# Mutating an antibody Fv against a Robinsoniella DNA ligase

The surface this antibody covers is largely acidic. It takes in the target's N-terminal strand, a short loop and a glutamate-rich stretch at the C-terminus. The target sequence comes from an ATP-dependent DNA ligase of Robinsoniella and may be just one domain of it.

Target: MANEEYIVTGYIYKVRNIYSLVLGRYRNGRLLYKGHITLGVSAGVIKTLVPTGRNPFSILPKGNENAIWVAHQVCTVEYIPNTKGAMRQPVFKGMRLDVYPEEVEE

Starting Fv: VH: EVKLVESGGGLGQPGGSLRLSCATSGFEFGNYIMNWARQPPGKALEWLGFIRSKEYGSTTEYSASVKGRFTISRDNSQGILYLQMNTLRAEDSATYYCARQRGRGLAYWGQGTSVTVSS VL: DVLMTQTPLSLPVSLGDQASISCRFSQSLLRSNGIIYVEWYLQKSGQSPKLLIYKTSNRASGVPDRFSGSGSGTDFTLKISRVEAEDLGVYYCFQKLKNSATFGGGTKLEIK

Structure prediction before any mutation:
């Protein structure tokens, strides 16, 4: 199992109190889209997020047309790494108040 | 290419002041956390402080050894990082380095500028 | 500030030896429920430090695979599988937290 830090940039309402967080990481000062995380995300977490209305990515990533963009925060995600570096079975493990988003680098 | 060049070092007097500059090029300066560190002759590296990016308000944090005496600032339009050194002490004699942060690591360093504090 | 202890202070080796350098933190200052990362630097005589390892175990660009980093919790290690002459110098571990950062005291890797 791997535990990694990700930037929470927004959220998407799915259905019936199910939400996904929109993840990012920096690479050389550029914010890169890193997919979604749904498992472990509660409505309580969503209520703590502060909407900004501003897409932080240079190009709107596909599948995020309905995203509500938020002030950036950091979270921990637990997952099974694959040989391509993608996240398998990712689980949201909580928000991090001890890390600034600009410190979250690939 | 990323470049960092420190300047402004030299002789200082106890209780006096010096201002160091770190001229940068080859990257979007305002988007990066910048750090200062120093190394007294023959001794270990010592982290001094950092300044956050423009997006995060360019707020600063300092080591206990310099807090209250040193101030880090940045000119994002010119791409220059500063270290204002007040109330100088003999133990401030060192080579001073600026560094650009990547993640939590200090991936790019300048060549350093020497400060000597003597009577 | 987090108490950080780097050992040994001096590490005499022969070329071709394996070398191991340790960095340890005070456990009472690190009980947060976060992820702890350590960076490693090499400083050769008369030069600026060079980043070797970031996020505990990732080699920086251009760093040979004979360098490896590992550790978790309060104990972190840098290993060099086969020391070469270009590896001689002073090694530093480094930790950055949200509002602070600390270098270890350094380890001088030198020929016996």
């Amino acid at each position: 199992m791997a535990n990694e830090e990700y930037i929470v940039t927004g959220y998407i309402y799915k259905v019936r109190n199910i939400y996904s967080l929109v993840l990012g990481r920096y690479r050389n000062g550029r914010l890169l889209y890193k997919g979604h995380i749904t498992l472990g995300v509660s409505a309580g977490v969503i209520k703590t997020l502060v909407p900004t209305g501003r897409n932080p990515f240079s190009i709107l990533p596909k599948g995020n047309e309905n995203a509500i963009w938020v002030a950036h925060q950091v979270c921990t995600v637990e997952y099974i790494p694959n040989t391509k570096g993608a996240m398998r079975q990712p689980v949201f493990k909580g928000m991090r108040l001890d890390v600034y988003p600009e410190e979250v680098e690939e | 290419e990323v470049k960092l060049v420190e300047s402004g070092g030299g002789l200082g007097q106890p209780g006096g002041s010096l201002r160091l500059s770190c001229a940068t090029s080859g990257f979007e300066f305002g988007n990066y956390i910048m750090n200062w560190a120093r190394q007294p002759p023959g001794k270990a590296l010592e982290w001094l402080g950092f300044i956050r990016s423009k997006e995060y308000g360019s707020t600063t944090e300092y080591s206990a050894s310099v807090k209250g005496r040193f101030t880090i600032s940045r000119d994002n339009s010119q791409g220059i990082l500063y270290l204002q050194m007040n109330t100088l002490r003999a133990e401030d004699s060192a080579t001073y380095y600026c560094a650009r942060q990547r993640g939590r690591g200090l991936a790019y360093w300048g060549q350093g500028t020497s400060v000597t504090v003597s009577s | 500030d987090v108490l950080m202890t780097q050992t040994p202070l001096s590490l005499p080796v022969s070329l071709g030896d394996q070398a191991s350098i340790s960095c340890r933190f005070s456990q009472s200052l690190l009980r947060s429920n976060g992820i702890i990362y350590v960076e490693w630097y090499l400083q050769k005589s008369g030069q600026s430090p060079k980043l070797l390892i970031y996020k505990t175990s990732n080699r920086a660009s251009g760093v040979p695979d004979r360098f490896s980093g590992s550790g978790s919790g309060t104990d972190f290690t840098l290993k060099i599988s086969r020391v070469e002459a270009e590896d001689l110098g002073v090694y530093y571990c480094f930790q950055k937290l949200k509002n602070s950062a600390t270098f270890g005291g350094g380890t001088k890797l030198e020929i016996k």

All structures and binding outcomes here are predictions from modeled complexes, not measurements. Binder residues are marked HC (heavy chain) or LC (light chain), unmarked residues belong to the target, and numbering is sequential along each chain. Each step is compared with the parent sequence, meaning the best design up to that point.

## Step 1: HC R104G

With HC R104G, predicted binding suffers badly. HC Arg104, in CDR-H3, forms a salt bridge with Glu5 and lies against Val99, despite the like charge of Arg96 nearby. Glycine offers neither charge nor bulk and makes the loop more flexible, which may be why no reliable complex emerges.

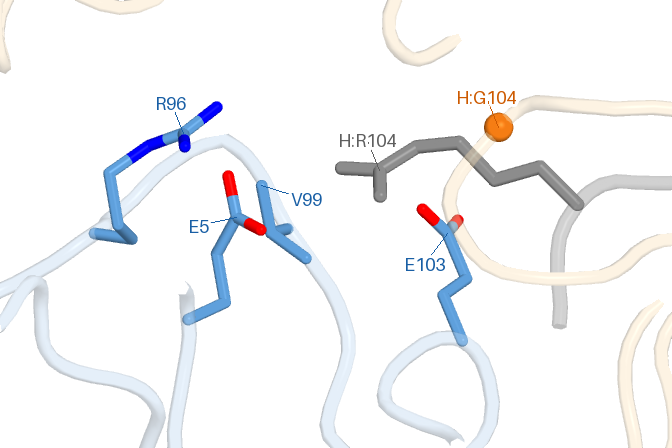
HC R104G near Glu5, Arg96, Val99 and Glu103, with the old side chain gray, the new one orange and target residues blue. Each close-up shows one of several predicted models, with close polar atoms joined by dashes; the text goes by what most predictions agree on, which may be fewer bonds.

## Step 2: LC I35V

Variant LC I35V has a much lower predicted affinity than the parent. LC Ile35, in CDR-L1, rests against Asn3 and Glu4. Valine is one carbon shorter and may not reach as well, but its placement is uncertain, and the contacts hardly explain so large a drop.

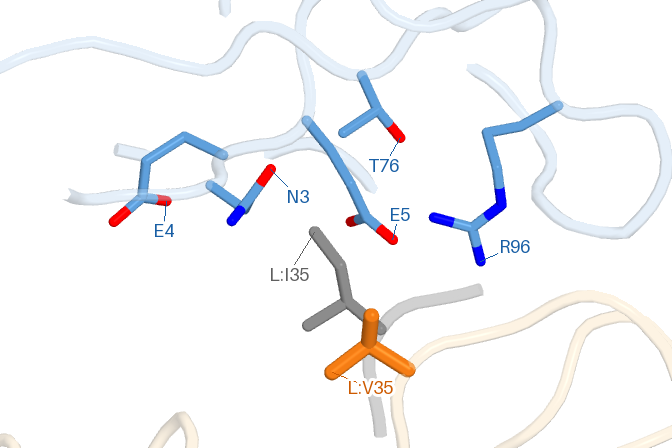
LC I35V laid onto the parent's pose, near Asn3, Glu4 and Glu5.

## Step 3: HC R52Y

HC R52Y is predicted to be a far weaker binder. HC Arg52, in CDR-H2, lies against Tyr100, close to Glu102. Tyrosine replaces a flexible cation with a rigid, neutral ring, plausibly a poor trade beside an acidic patch. The variant has no dependable binding mode.

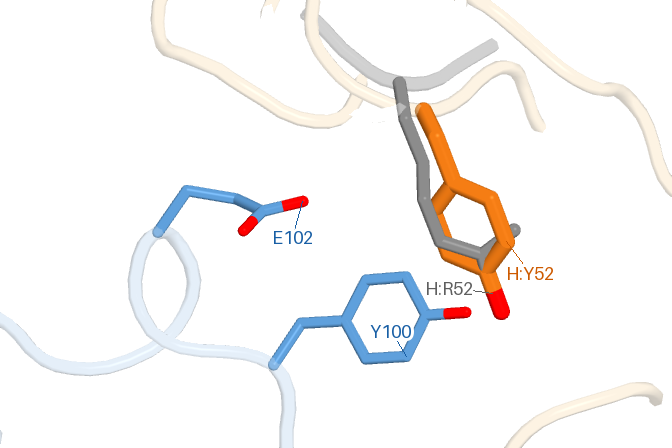
HC R52Y beside Tyr100 and Glu102.

## Step 4: HC R52Y and LC G34Y

If you combine HC R52Y with LC G34Y, modeled binding goes down sharply. LC Gly34, in CDR-L1, only grazes Arg96 in the parent. A ring there does not rescue the complex, and since HC R52Y is damaging alone, we learn little about LC G34Y itself.

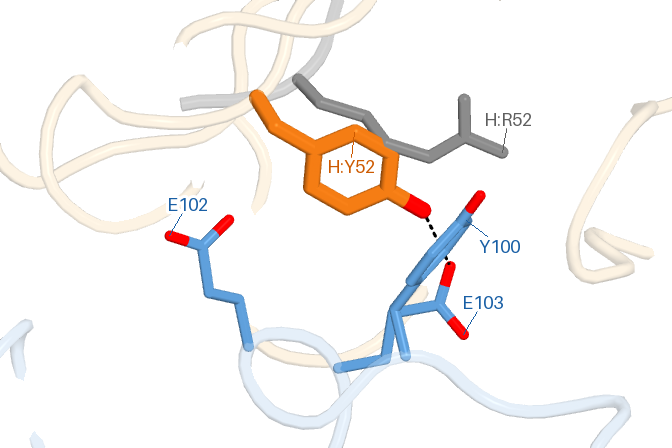
HC R52Y with Tyr100, Glu102 and Glu103.

## Step 5: HC S53N and LC K96R

In the HC S53N, LC K96R variant, predicted recognition is much poorer. HC Ser53 (CDR-H2) hydrogen-bonds to Glu102 through both backbone and side chain, while LC Lys96 (CDR-L3) pairs with Glu103. Both replacements keep similar chemistry but are larger, so either could upset a close fit. The model cannot place this variant with confidence.

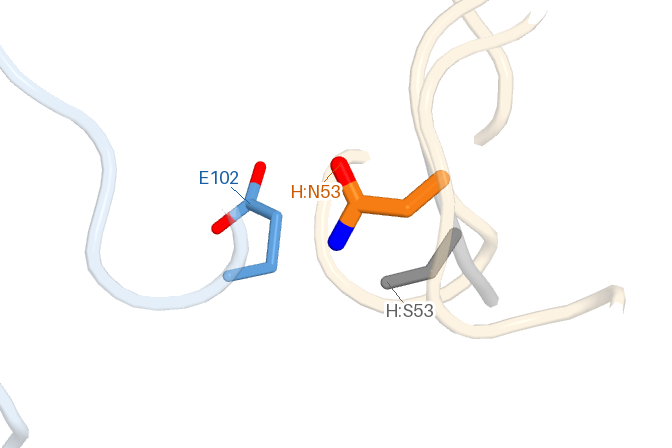
HC S53N next to Glu102.

## Step 6: HC R104K and LC K55V

For the binder carrying HC R104K and LC K55V, association is predicted to be strongly disfavored. Lysine keeps the charge of HC Arg104 but lacks its broad guanidinium group. Valine removes the side chain with which LC Lys55 (CDR-L2) pairs with Glu4 and reaches the backbone of Glu105. No convincing pose remains, and either mutation could be responsible.

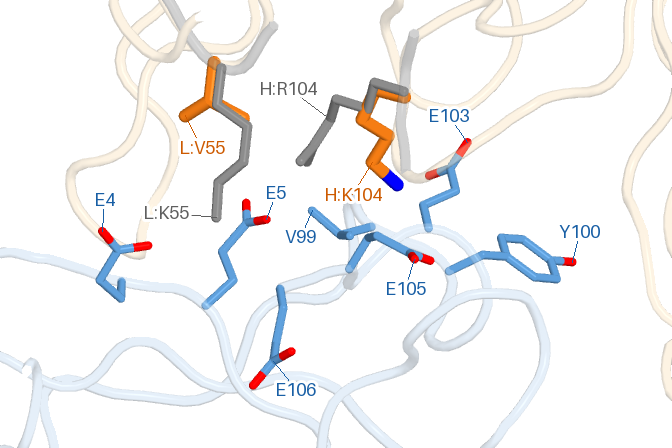
HC R104K and LC K55V laid onto the parent's pose, near Glu4, Glu5, Val99 and Glu105.

## Step 7: HC Q101N and LC Y37L

With HC Q101N and LC Y37L, predicted binding is essentially unaffected. HC position 101, in CDR-H3, brushes Glu103 either way. LC Tyr37, in CDR-L1, lies against Glu5, whereas the leucine only skims Arg96.

The pose shifts: HC Ile33 and HC Phe50 meet Tyr100 and HC Asn31 meets Gly29, while HC Tyr32 lets go of Asn28 and HC Arg102 stops packing against Glu105. Gains and losses seem to cancel, and the parent stays.

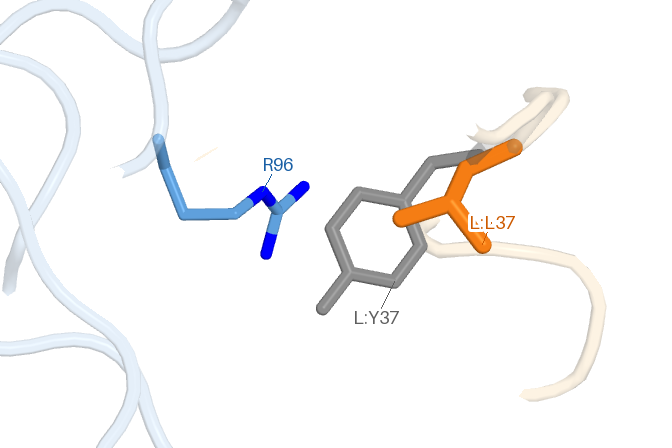
LC Y37L near Arg96, with the old binder laid onto the new pose.

## Step 8: HC Y56F and LC Y37R

Variant HC Y56F, LC Y37R roughly matches the parent in predicted affinity. In CDR-H2, HC Phe56 keeps the tyrosine's contacts with Pro101 and Glu102 and adds His72. LC Arg37 forms a salt bridge with Glu5, but HC Arg104 loses its own, so the glutamate effectively swaps partners. More packing around Tyr100 and a bridge from HC Arg52 to Glu102 bring no net gain, and neither mutation is kept.

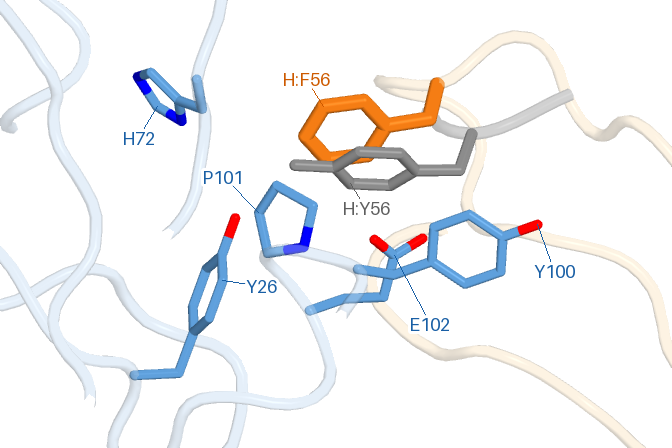
HC Y56F among Tyr26, His72, Pro101 and Glu102.

## Step 9: HC Q101Y and LC G34E

The HC Q101Y, LC G34E double mutant is a far weaker binder in the model, with no well-defined pose. The original residues only brush Glu103 and Arg96, respectively. Tyrosine may crowd CDR-H3, and a glutamate that could pair with Arg96 also brings negative charge near Asp98. The two effects cannot be separated.

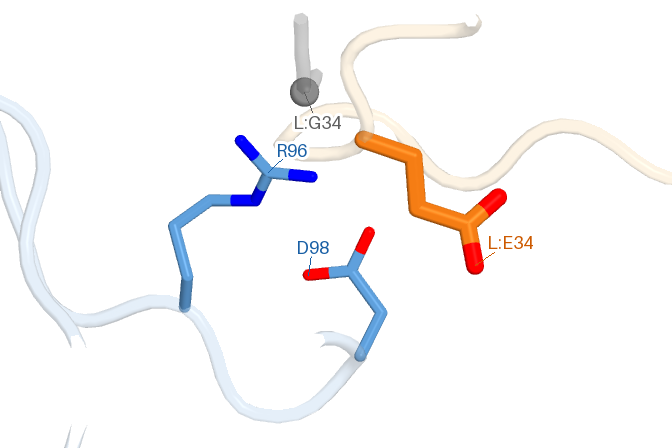
LC G34E near Arg96 and Asp98.

## Step 10: LC Y54S

If you make LC Y54S, predicted binding goes down. Neither residue at this framework position touches the target steadily, yet LC Ile35 loses its contact with Asn3. The effect looks indirect, perhaps because serine is too small and polar to support the neighboring loops.

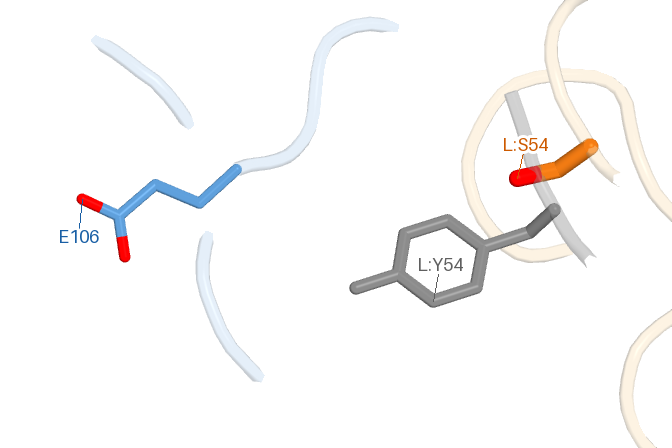
LC Y54S with Glu106.

## Step 11: HC I33K and HC G103Y

In the HC I33K, HC G103Y variant, modeled recognition is far poorer. HC Ile33 (CDR-H1) sits against Glu102, and HC Gly103 (CDR-H3) lightly touches Glu103 and Glu105. Lysine looks complementary on charge alone, but it gives up branched packing, and tyrosine adds a ring where there was no side chain. Either might explain the lack of a reliable complex.

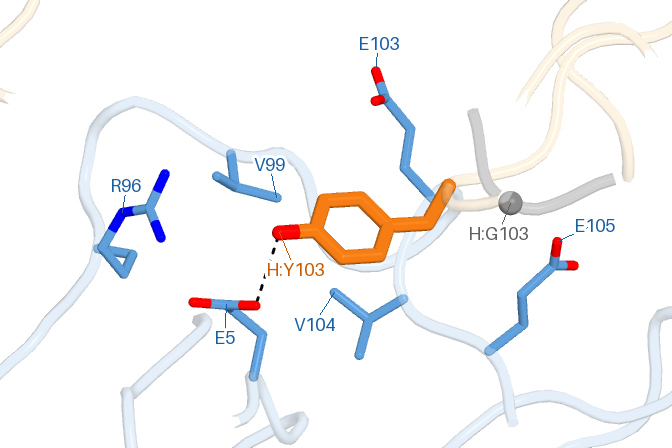
HC G103Y near Val99, Glu103 and Glu105.

## Step 12: HC R52P and HC G103R

For the binder carrying HC R52P and HC G103R, the computed association is heavily disfavored and the pose uncertain. Proline removes the long side chain that meets Tyr100 and constrains the CDR-H2 backbone. Arginine suits the glutamates near HC Gly103 in charge, but may not fit.

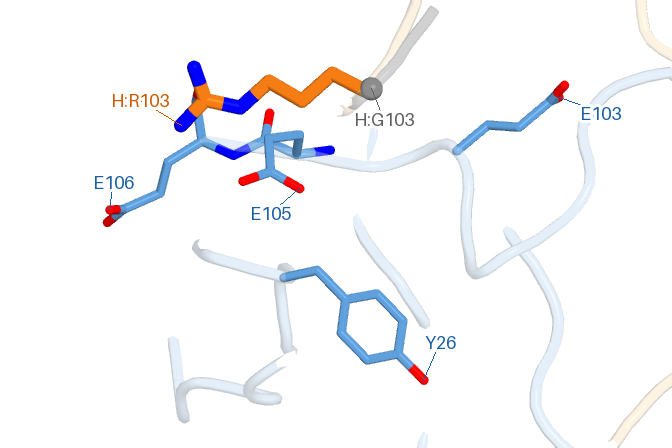
HC G103R laid onto the parent's pose, near Glu103, Glu105 and Glu106.

## Step 13: HC S53Y and LC Y37H

With HC S53Y and LC Y37H, predicted binding suffers severely, leaving no trustworthy pose. A large ring replaces the serine that holds Glu102, and a smaller ring replaces the tyrosine against Glu5. LC position 37 accepts leucine and arginine in other pairs, so suspicion falls on HC S53Y, though it is not tested alone.

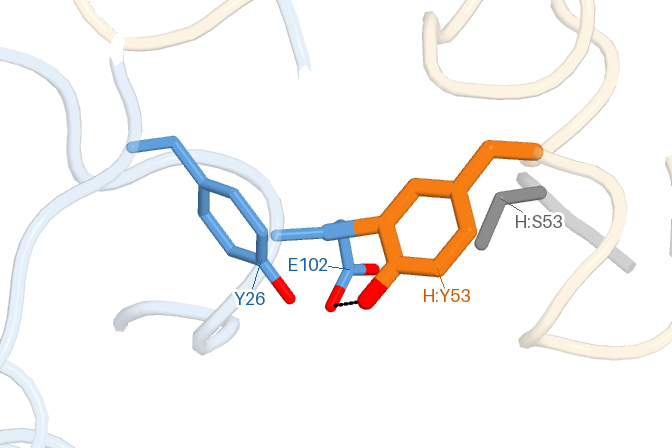
HC S53Y beside Tyr26 and Glu102.

## Step 14: LC Y54L

Variant LC Y54L has a higher predicted affinity and becomes the parent sequence. The leucine makes no steady target contact either, but HC Phe50 now meets Tyr100 and HC Arg52 forms a salt bridge with Glu102. Those contacts also appear in step 8 without a net gain, so they are at best a partial explanation. Taken with the serine result, this suggests a hydrophobic support that works better when more compact than tyrosine.

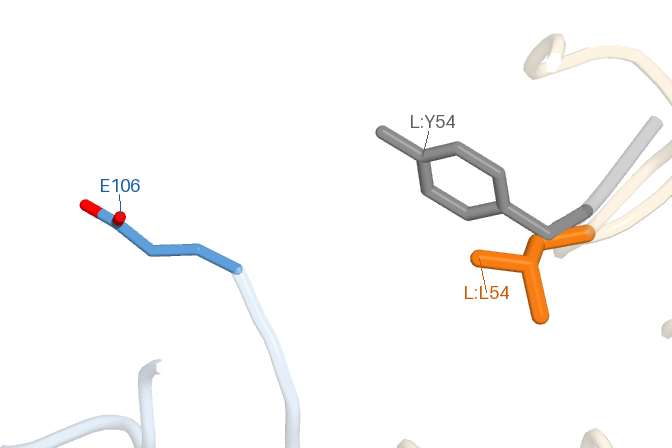
LC Y54L with Glu106.

## Step 15: LC R31H and LC N33G

As a variant of the new parent, LC R31H with LC N33G is a stronger predicted binder, and both carry forward. In CDR-L1, LC Arg31 grazes Asp98 and LC Asn33 hydrogen-bonds to the Met95 backbone, while neither replacement keeps a steady contact.

HC Asn31 gains packing and a backbone hydrogen bond at Gly29, but HC Arg102 loses its hold on Glu105 and LC Ile35 leaves Glu4. The Fv may be settling differently, though the contacts do not clearly explain the gain or assign it to one mutation.

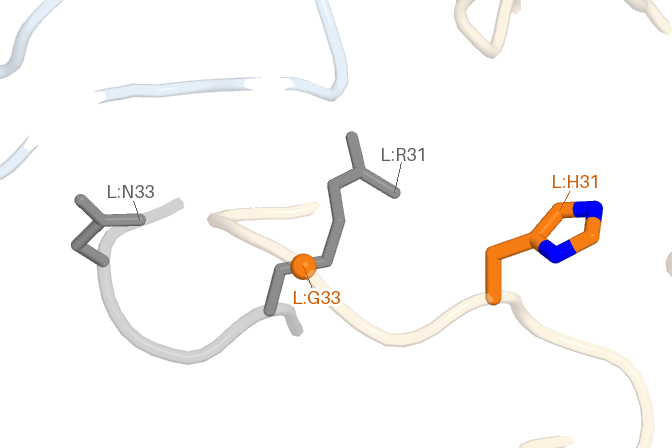
LC R31H and LC N33G, with the old binder laid onto the new pose and no target residue close enough to draw.

## Step 16: HC Y56Q and HC G103F

If you make HC Y56Q and HC G103F, expected binding drops steeply and the pose becomes unreliable. In this parent, HC Tyr56 hydrogen-bonds to Tyr26 and His72 and covers Pro101 and Glu102. Glutamine lacks that flat aromatic face, while phenylalanine again puts bulk at HC Gly103. Either could be the cause.

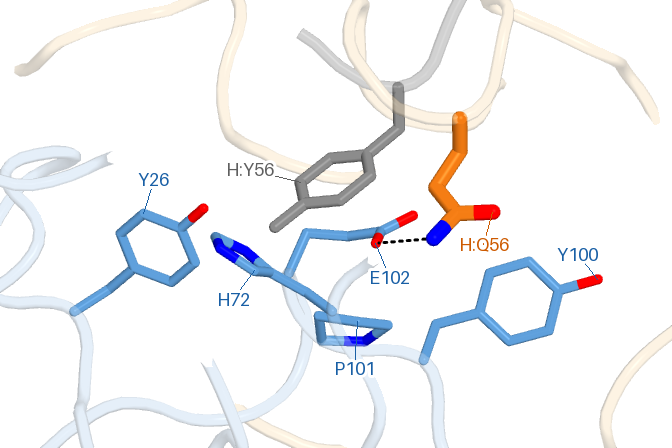
HC Y56Q among Tyr26, His72, Pro101 and Glu102.

## Step 17: LC K98E

In the LC K98E variant, predicted recognition is much poorer. LC Lys98, in CDR-L3, hydrogen-bonds to the Leu97 backbone and lies along Leu97, Asp98 and Tyr100. Glutamate retains only a glancing contact with Asp98. It is shorter, cannot donate that hydrogen bond and is probably repelled by the aspartate.

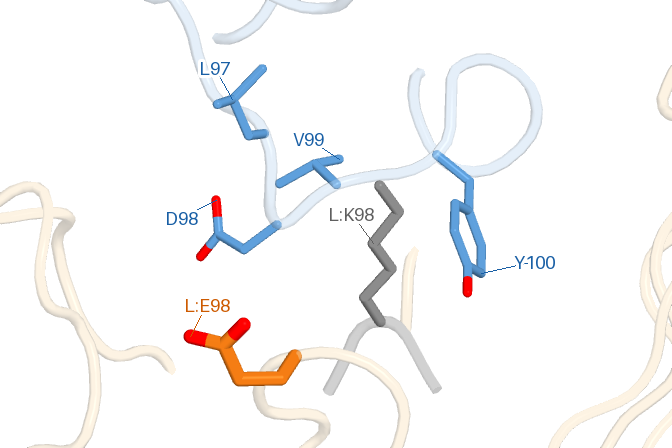
LC K98E beside Leu97, Asp98 and Tyr100.

## Step 18: HC Y32F and HC R102K

For the binder carrying HC Y32F and HC R102K, predicted association is favored over the parent, and both are kept. In CDR-H1, HC Phe32 gives up the tyrosine's hydrogen bond to the Asn28 backbone but still covers Asn28 and Gly29. In CDR-H3, HC Lys102 forms a salt bridge with Glu105, which the arginine by now only skims. That restored pair is a plausible source of the gain, although neither mutation is isolated.

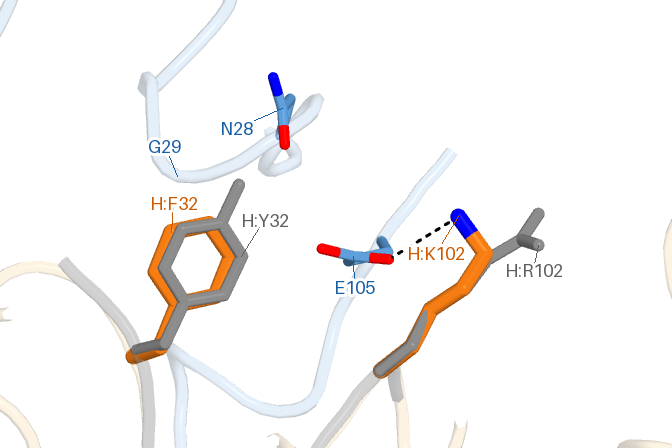
HC Y32F and HC R102K with Asn28, Gly29 and Glu105.

## The resulting design

The best design overall carries HC Y32F and R102K plus LC R31H, N33G and Y54L. It is predicted to bind far better than the starting Fv, with a confidently modeled interface.

Final Fv: VH: EVKLVESGGGLGQPGGSLRLSCATSGFEFGNFIMNWARQPPGKALEWLGFIRSKEYGSTTEYSASVKGRFTISRDNSQGILYLQMNTLRAEDSATYYCARQKGRGLAYWGQGTSVTVSS VL: DVLMTQTPLSLPVSLGDQASISCRFSQSLLHSGGIIYVEWYLQKSGQSPKLLILKTSNRASGVPDRFSGSGSGTDFTLKISRVEAEDLGVYYCFQKLKNSATFGGGTKLEIK

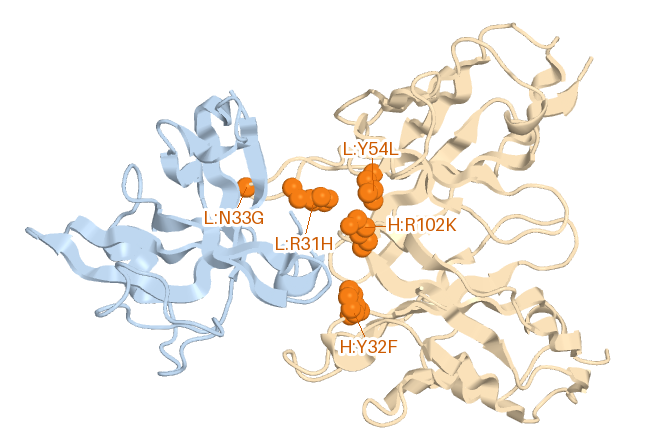
The final complex, with the target pale blue, the binder pale orange and side chains that differ from the start as orange spheres.

## What this target wants from a binder

The predictions favor positive side chains of the right reach facing the target's glutamates: HC Arg104 at Glu5, HC Arg52 at Glu102, LC Lys96 at Glu103 and HC Lys102 at Glu105. LC Lys98 adds a long hydrogen-bond donor along Leu97 to Tyr100.

Around these, they favor aromatic packing, with HC Phe50 at Tyr100, HC Tyr56 at Pro101 and HC Phe32 at Asn28 and Gly29. Small HC Ser53 supplies hydrogen bonds to Glu102. Behind the interface, LC position 54 does best with leucine, while the CDR-L1 contacts from LC positions 31 and 33 appear dispensable.

The clearest things to avoid, each tested alone, are HC R104G, HC R52Y, LC K98E, LC I35V and, less severely, LC Y54S. Every variant that enlarges HC Ser53, HC Gly103 or LC Gly34 also fares badly in the models, but always alongside a second mutation, so keeping those positions small is the more tentative advice.